User: A phenylalanine juts from a helix at the binding site of my target, the isopropylmalate/citramalate isomerase small subunit from Methanocaldococcus jannaschii. How does my minibinder meet it?

Target: MRSIIKGRVWKFGNNVDTDAILPARYLVYTKPEELAQFVMTGADPDFPKKVKPGDIIVGGKNFGCGSSREHAPLGLKGAGISCVIAESFARIFYRNAINVGLPLIECKGISEKVNEGDELEVNLETGEIKNLTTGEVLKGQKLPEFMMEILEAGGLMPYLKKKMAESQ

Starting binder: QEEKKEEKKEETKEQYEFFLDTYEEVEAAKKNGLESTDSLTVKMILKEYTLKQYGKVLKEAEDKYKKAQ

In silico complex, binder last:
């Protein structure tokens, strides 16, 4: 299983809600590639023009609060965000992210230890986060095995299809 | 050894509850129709005829949790 992520940090604060991640006017779109054009525009209107595949979002407390829109984590995945690291996540956002195949790491202290533009190496299986820019190492909360299985399949739907194909 | 067993017990509970959470939305949407949910994943599960497999995954998670008790 490939669980090592490297990427450049885009840093946001506390209480980044689903309107910041994907404004309500874009909910008419349902495909990841369509949604990707509008992600984070509630917080940074230029984010879709600047983000590159593999990039990492760092947030503060309650990342993904607000509504239960699945479109928010789906759009982030569509834009090529490799994972989101935050002080904490809203519960529904967390579930929706795993279900659409977007990795999340909860890491206390991440806001104080990482700056915008830093390069991180993240091990999803151990929760270890290496700041390659500063040399600092942090410990986030590792993902349980069942979540890693869902993420490796690409989300809950492909996970279920994989399980169906394995059943004989 | 006791710490590892307790961690495994907690993980099986987390797994069961995780799958149950979305499964309950799927069952509600099956009963009330696709337009009753805003979840793209729930809609796909119902359209793609994967509900029976989800039930099996949920049952397996439940059995693991109960066995770990």
């Amino acid at each position: 299983m490939r669980s090592i992520i490297k990427g450049r940090v885009w840093k946001f604060g506390n209480n980044v809600d689903t309107d910041a991640i994907l404004p309500a006017r874009y909910l008419v779109y349902t495909k990841p590639e369509e949604l990707a054009q509008f992600v984070m525009t509630g917080a940074d209107p230029d984010f879709p023009k600047k983000v590159k595949p593999g990039d990492i979002i760092v947030g503060g407390k309650n990342f993904g609060c607000g509504s239960s829109r699945e479109h928010a984590p789906l759009g982030l995945k569509g834009a090529g965000i490799s994972c989101v690291i935050a002080e904490s996540f809203a519960r529904i956002f967390y579930r929706n992210a795993i279900n659409v195949g977007l990795p999340l790491i909860e890491c206390k202290g991440i806001s104080e230890k990482v700056n915008e533009g830093d390069e991180l190496e993240v091990n999803l299986e151990t929760g270890e986060i290496k700041n390659l820019t500063t040399g600092e190492v942090l410990k986030g909360q590792k993902l349980p095995e069942f979540m890693m299985e869902i993420l490796e399949a690409g989300g809950l739907m492909p996970y279920l299809k994989k399980k169906m194909a394995e059943s004989q | 050894q006791e710490e590892k067993k307790e961690e495994k017990k907690e993980e099986t509970k987390e797994q069961y509850e995780f799958f149950l959470d979305t499964y309950e939305e799927v069952e509600a949407a099956k009963k009330n129709g696709l337009e009753s949910t805003d979840s793209l994943t729930v809609k796909m599960i119902l359209k793609e005829y994967t509900l029976k497999q989800y039930g099996k995954v949920l049952k397996e998670a439940e059995d693991k949790y109960k066995k770990a008790q």

Advisor: Binder helix 1 lies across that residue, target Phe146, and reaches target Arg95. Helix 2 begins beside target Glu70 and, with helix 3, covers the target's Leu156 to Met164 stretch. All structures and outcomes here are computed rather than measured. Each mutant is compared with the parent, the best design so far.

User: Hypothetically, would Lys8Arg/Thr22Glu/Thr41His make binding worse or better?

Advisor: Neither, by prediction. Binder Glu22 trades packing on target Leu156 for a salt bridge to Arg95. Binder His41 also leaves Leu156, keeping its hydrogen bonds to target Glu70 and adding one to Asn99. Position 8 makes no steady contact. Polar gains may offset lost packing.

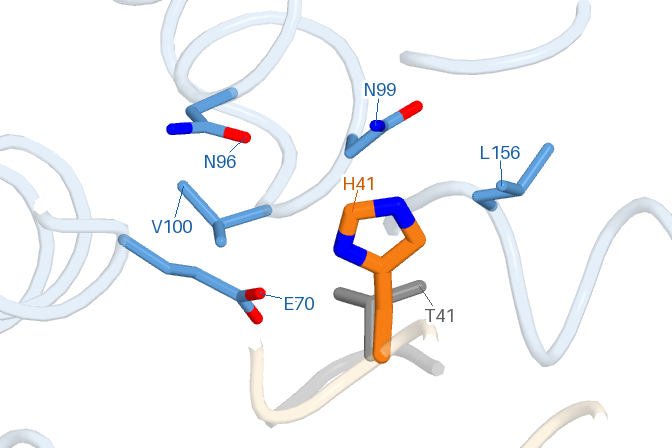
Thr41His, old side chain gray and new orange, with target Glu70, Asn99 and Leu156 in blue. Throughout, dashed lines are the polar contacts of just the one model drawn; only those that persist from model to model count as bonds in the text.

User: Does Asp21Trp/Leu40Tyr/Thr50Gln bind better?

Advisor: No, it is predicted to bind worse. Binder Trp21 rests against target Arg91 and Arg95 but cannot form aspartate's salt bridges. Tyr40 loses leucine's packing on target Thr30 and His71, and Gln50 only grazes target Met157 and Met164. Any of these losses could contribute.

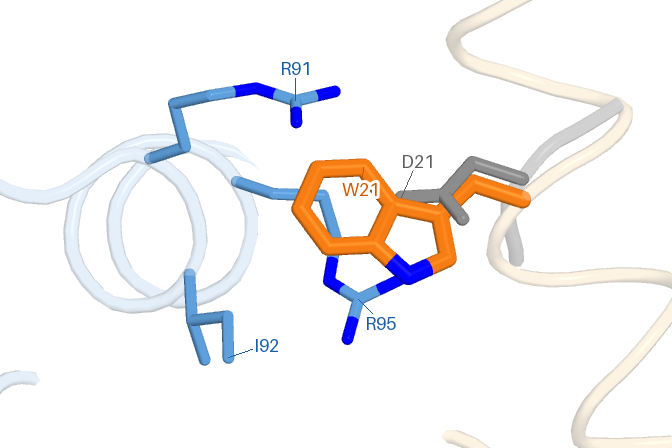
Asp21Trp with target Arg91, Ile92 and Arg95.

User: Tag Glu10Arg/Glu25Asp/Asp38Glu as better, worse or a tie.

Advisor: A predicted tie. The longer Glu38 reaches from a binder loop to hydrogen-bond with target Ser68, Arg69 and Glu70. Asp25 keeps the salt bridge to target Arg95, and position 10 has no steady partner. Binder Glu11 loses its hold on target Pro144 and Glu145, perhaps cancelling the gain.

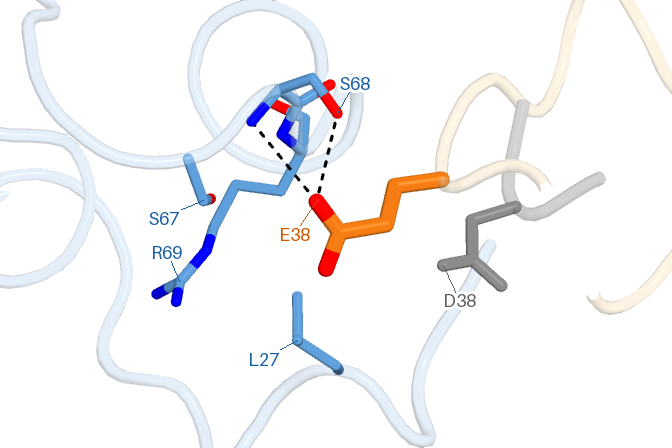
Asp38Glu with target Ser67, Ser68 and Arg69.

User: Would Lys8Arg/Glu11Tyr/Glu14Gln weaken binding or strengthen it?

Advisor: Neither is expected. On binder helix 1, Tyr11 removes a negative charge near target Glu145 and lies along Pro144 to Phe146, while Gln14 still touches Phe146. Elsewhere, binder Leu40 loses its backbone hydrogen bond to target Glu70, which may even things out.

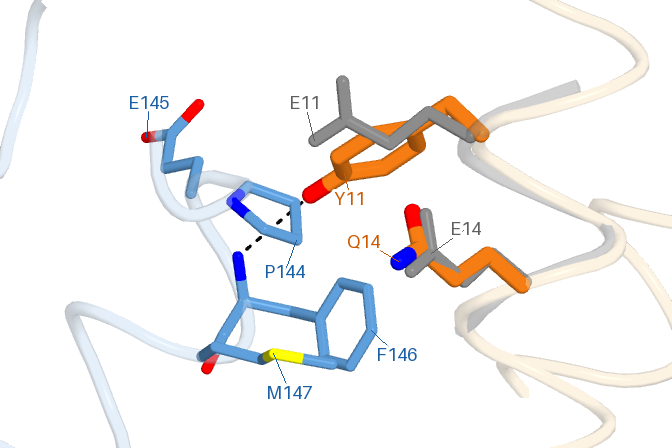
Glu11Tyr/Glu14Gln with target Pro144, Glu145 and Phe146.

User: Does Glu11Val/Asp21Tyr/Gln53Asp improve binding?

Advisor: No, predicted binding falls. Binder Val11 packs against target Pro144 and Phe146 but gives up the hydrogen bond to Glu145's backbone. Tyr21 forfeits the salt bridges to target Arg91 and Arg95, and Asp53 leaves target Lys163. Both mutants with an aromatic at 21 fare worse, suggesting those arginines prefer an acid, though neither isolates it.

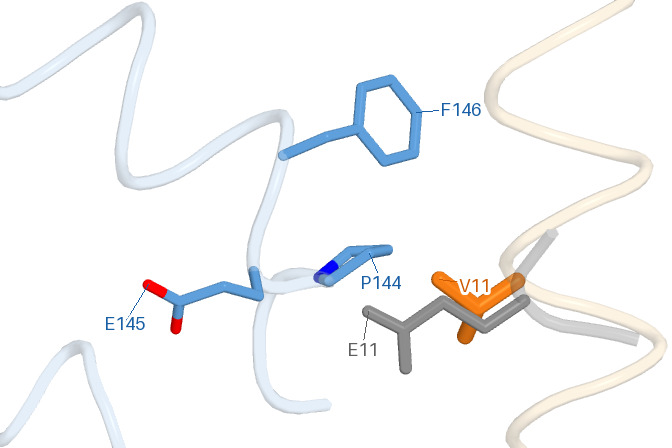
Glu11Val with target Pro144, Glu145 and Phe146.

User: Better, worse or tie for Lys5Arg/Glu10Arg/Met44Glu/Tyr54Phe?

Advisor: Better in the prediction, so it becomes the parent. On binder helix 3, Phe54 sheds a hydroxyl, keeping target Leu160 but leaving Leu156, while binder Tyr49 settles onto target Leu160 and Met164. Glu44 touches target Met157 as methionine did, and neither arginine makes steady contact. Phenylalanine may suit this greasy patch, but no change can be credited alone.

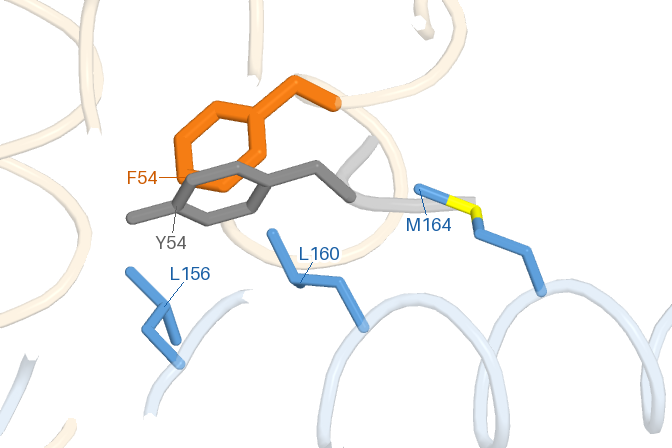
Tyr54Phe with target Leu156, Leu160 and Met164.

User: Would Glu14Ile/Glu25Asp/Leu34Pro make this parent worse or better?

Advisor: Slightly better, as modelled, and it is carried forward. Binder Ile14 touches target Pro144 as well as Phe146, plausibly because a branched hydrocarbon suits those rings better than an acid. Asp25 retains the salt bridge to target Arg95, and loop position 34 stays off the interface.

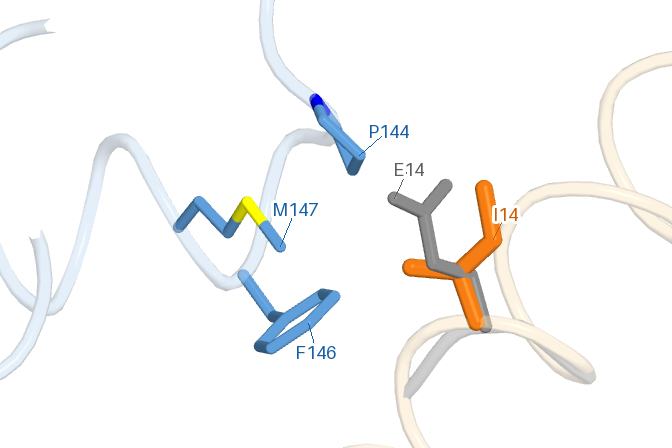
Glu14Ile with target Pro144, Phe146 and Met147.

User: Does Val26Leu/Asp38Glu/Thr50Ser bind better?

Advisor: Yes, predicted binding rises slightly, making this the parent. Binder Asp38 hydrogen-bonds only to target Ser68, whereas Glu38 also engages the backbone from Ser68 to Glu70. Positions 26 and 50 have no steady contact before or after. The extra reach probably helps, although the same change appears in an earlier tie, so context may matter.

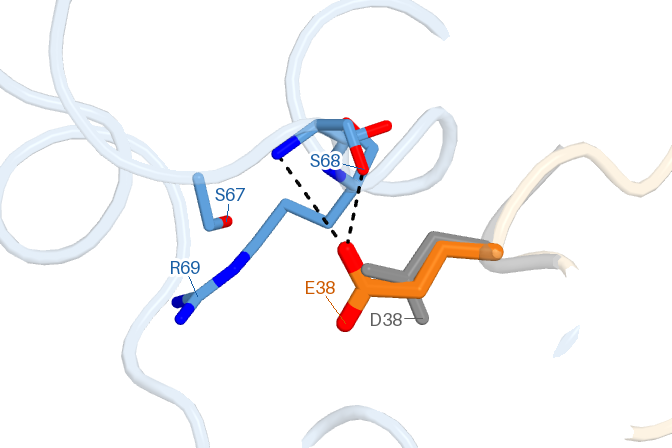
Asp38Glu with target Ser67, Ser68 and Arg69.

User: How would you tag Glu38His/Leu40Trp/Thr41Ile/Tyr49Met: better, worse or tie?

Advisor: Worse, by prediction. Binder His38 loses the hydrogen bonds to the target loop, and Ile41 lacks the hydroxyl that bonds to target Glu70. Trp40 adds packing on target Glu70 and Leu74, while Met49 swaps target Met157 for Leu160. Added bulk apparently cannot replace the polar contacts.

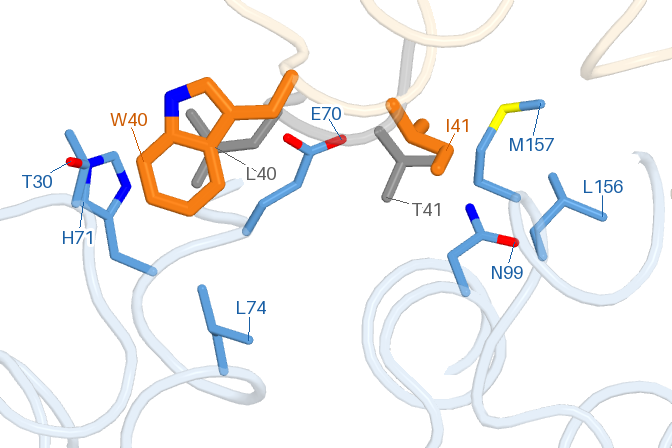
Leu40Trp/Thr41Ile with target Thr30, Glu70, His71, Leu74 and Leu156.

User: Hypothetically, would Glu11Tyr/Ser39Asn/Val57Tyr hurt or help?

Advisor: It is predicted to hurt badly. Binder Asn39 loses serine's hydrogen bond to target Glu70, and neighbouring Glu38 loses its bonds to target Ser68. Tyr11 bonds to the backbone of target Lys142 instead of Glu145, and Tyr57 adds contact with target Met164. Since Tyr11 also appears in a tie, the disturbed loop is a likelier cause.

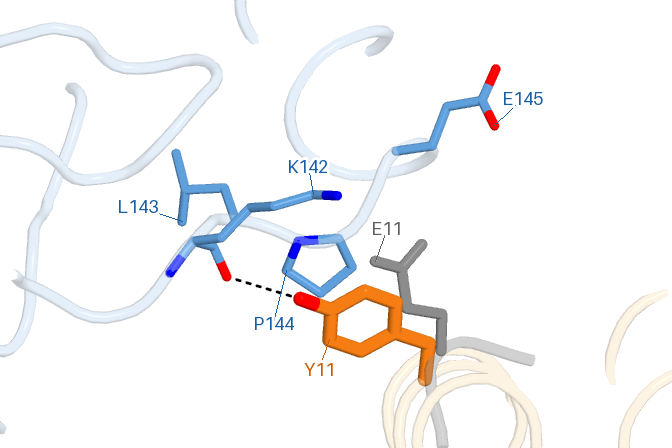
Glu11Tyr with target Lys142, Pro144 and Glu145.

User: Does Glu38Asp/Glu44Met/Tyr49Phe/Phe54Tyr raise binding?

Advisor: No, computed binding is worse. The shorter binder Asp38 loses its grip on target Ser68 to Glu70, and binder Leu40 loses its backbone bond to Glu70. Met44 and Tyr54 keep their respective target partners, Met157 and Leu160, while Phe49 spreads further along that helix. This again suggests that reach matters at 38.

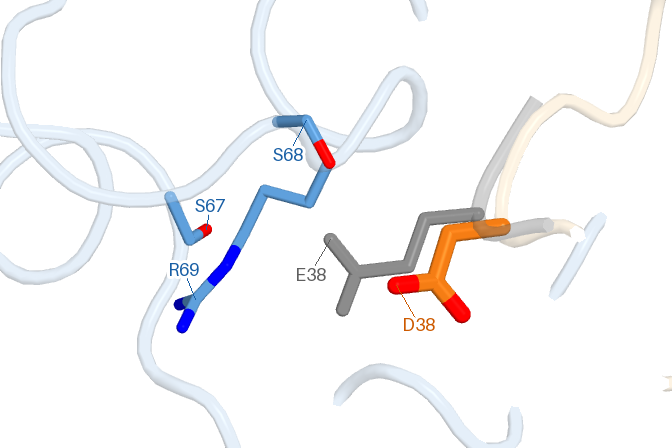
Glu38Asp with target Ser67, Ser68 and Arg69.

User: Is Arg10Lys/Glu27Lys/Glu44Lys better, worse or a tie?

Advisor: A computed tie. Binder Lys44 only brushes target Met157, where glutamate packs against it, and positions 10 and 27 have little or no contact either way. That packing seems dispensable.

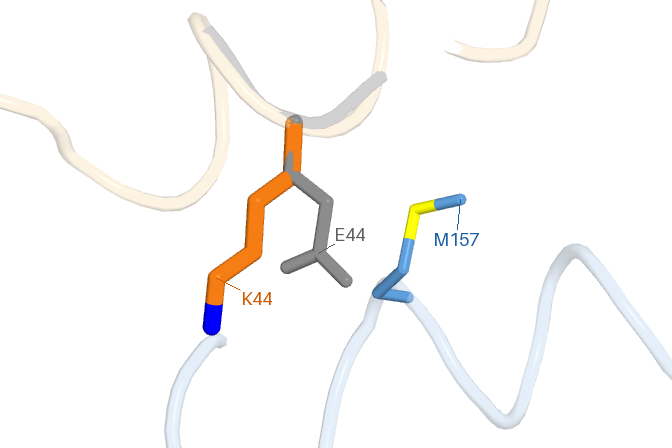
Glu44Lys with target Met157.

User: Would Glu44Lys/Lys52Glu/Gln53Glu bind worse or better?

Advisor: Neither, as modelled. Binder Lys44 again eases off target Met157. On helix 3, position 52 stays clear of the target and 53 still only skims target Met164. These peripheral positions appear to tolerate changes of charge.

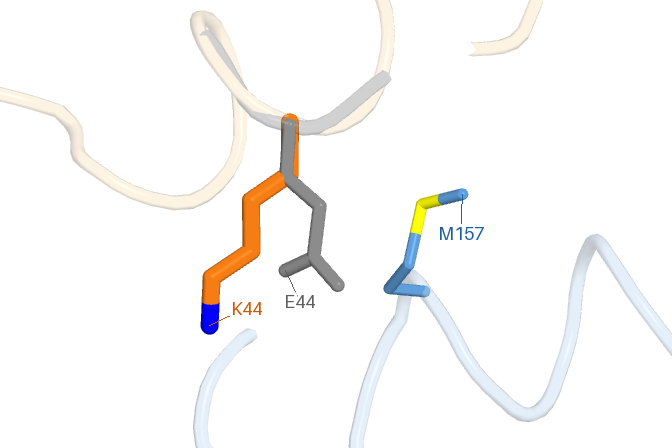
Glu44Lys beside target Met157.

User: Does Phe18Met/Thr22Lys/Ser39Lys make it bind better?

Advisor: No, it is predicted to bind far worse. Binder Met18 keeps target Arg95, Ile98 and Phe146 but misses Ile150. Lys22 exchanges a hydrogen bond to target Arg95 for a salt bridge to Glu70 and packing on Leu156, while Lys39 loses serine's bond to Glu70. Both of the steepest drops involve replacing Ser39, which implicates it without isolating it.

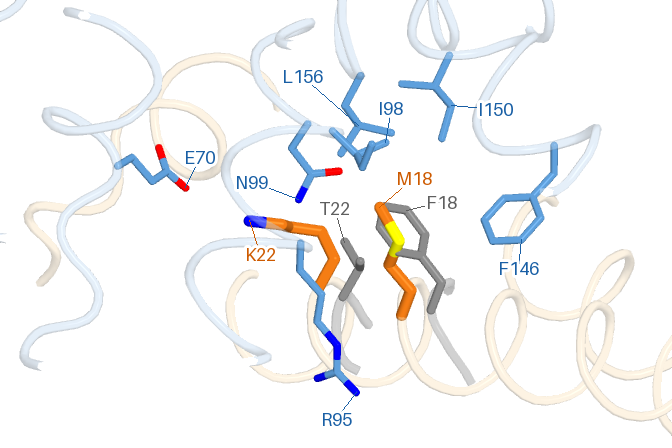
Phe18Met/Thr22Lys with target Glu70, Arg95, Ile98, Phe146 and Ile150.

User: Which design comes out best overall?

Advisor: This one: QEEKREEKKRETKIQYEFFLDTYEDLEAAKKNGPESTESLTVKEILKEYSLKQFGKVLKEAEDKYKKAQ

It carries Lys5Arg/Glu10Arg/Glu14Ile/Glu25Asp/Val26Leu/Leu34Pro/Asp38Glu/Met44Glu/Thr50Ser/Tyr54Phe. It is predicted to bind far better than the start, with a confidently modelled interface.

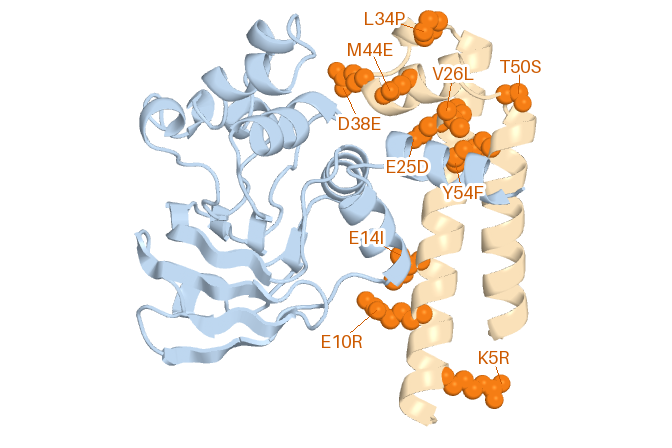
The final complex, target pale blue and binder pale orange, with side chains that differ from the start as orange spheres.

User: What does this target want from a binder?

Advisor: The predictions favor nonpolar side chains on two patches: binder Ile14, Phe18 and Phe19 around target Phe146, and binder Ile45, Tyr49, Phe54 and Val57 along target Leu156 to Met164. They also favor acids at binder 21 and 25, facing target Arg91 and Arg95.

Around target Ser68 to Glu70, they favor precise hydrogen bonding from the binder: a long glutamate at 38 and small hydroxyl side chains at 39 and 41, with Leu40 packed between them. Because the changes come in groups, these preferences remain inferences. Charge looks flexible at binder 44, but the predictions argue against aromatics at 21, a shorter side chain at 38, and bulky replacements at 39 to 41.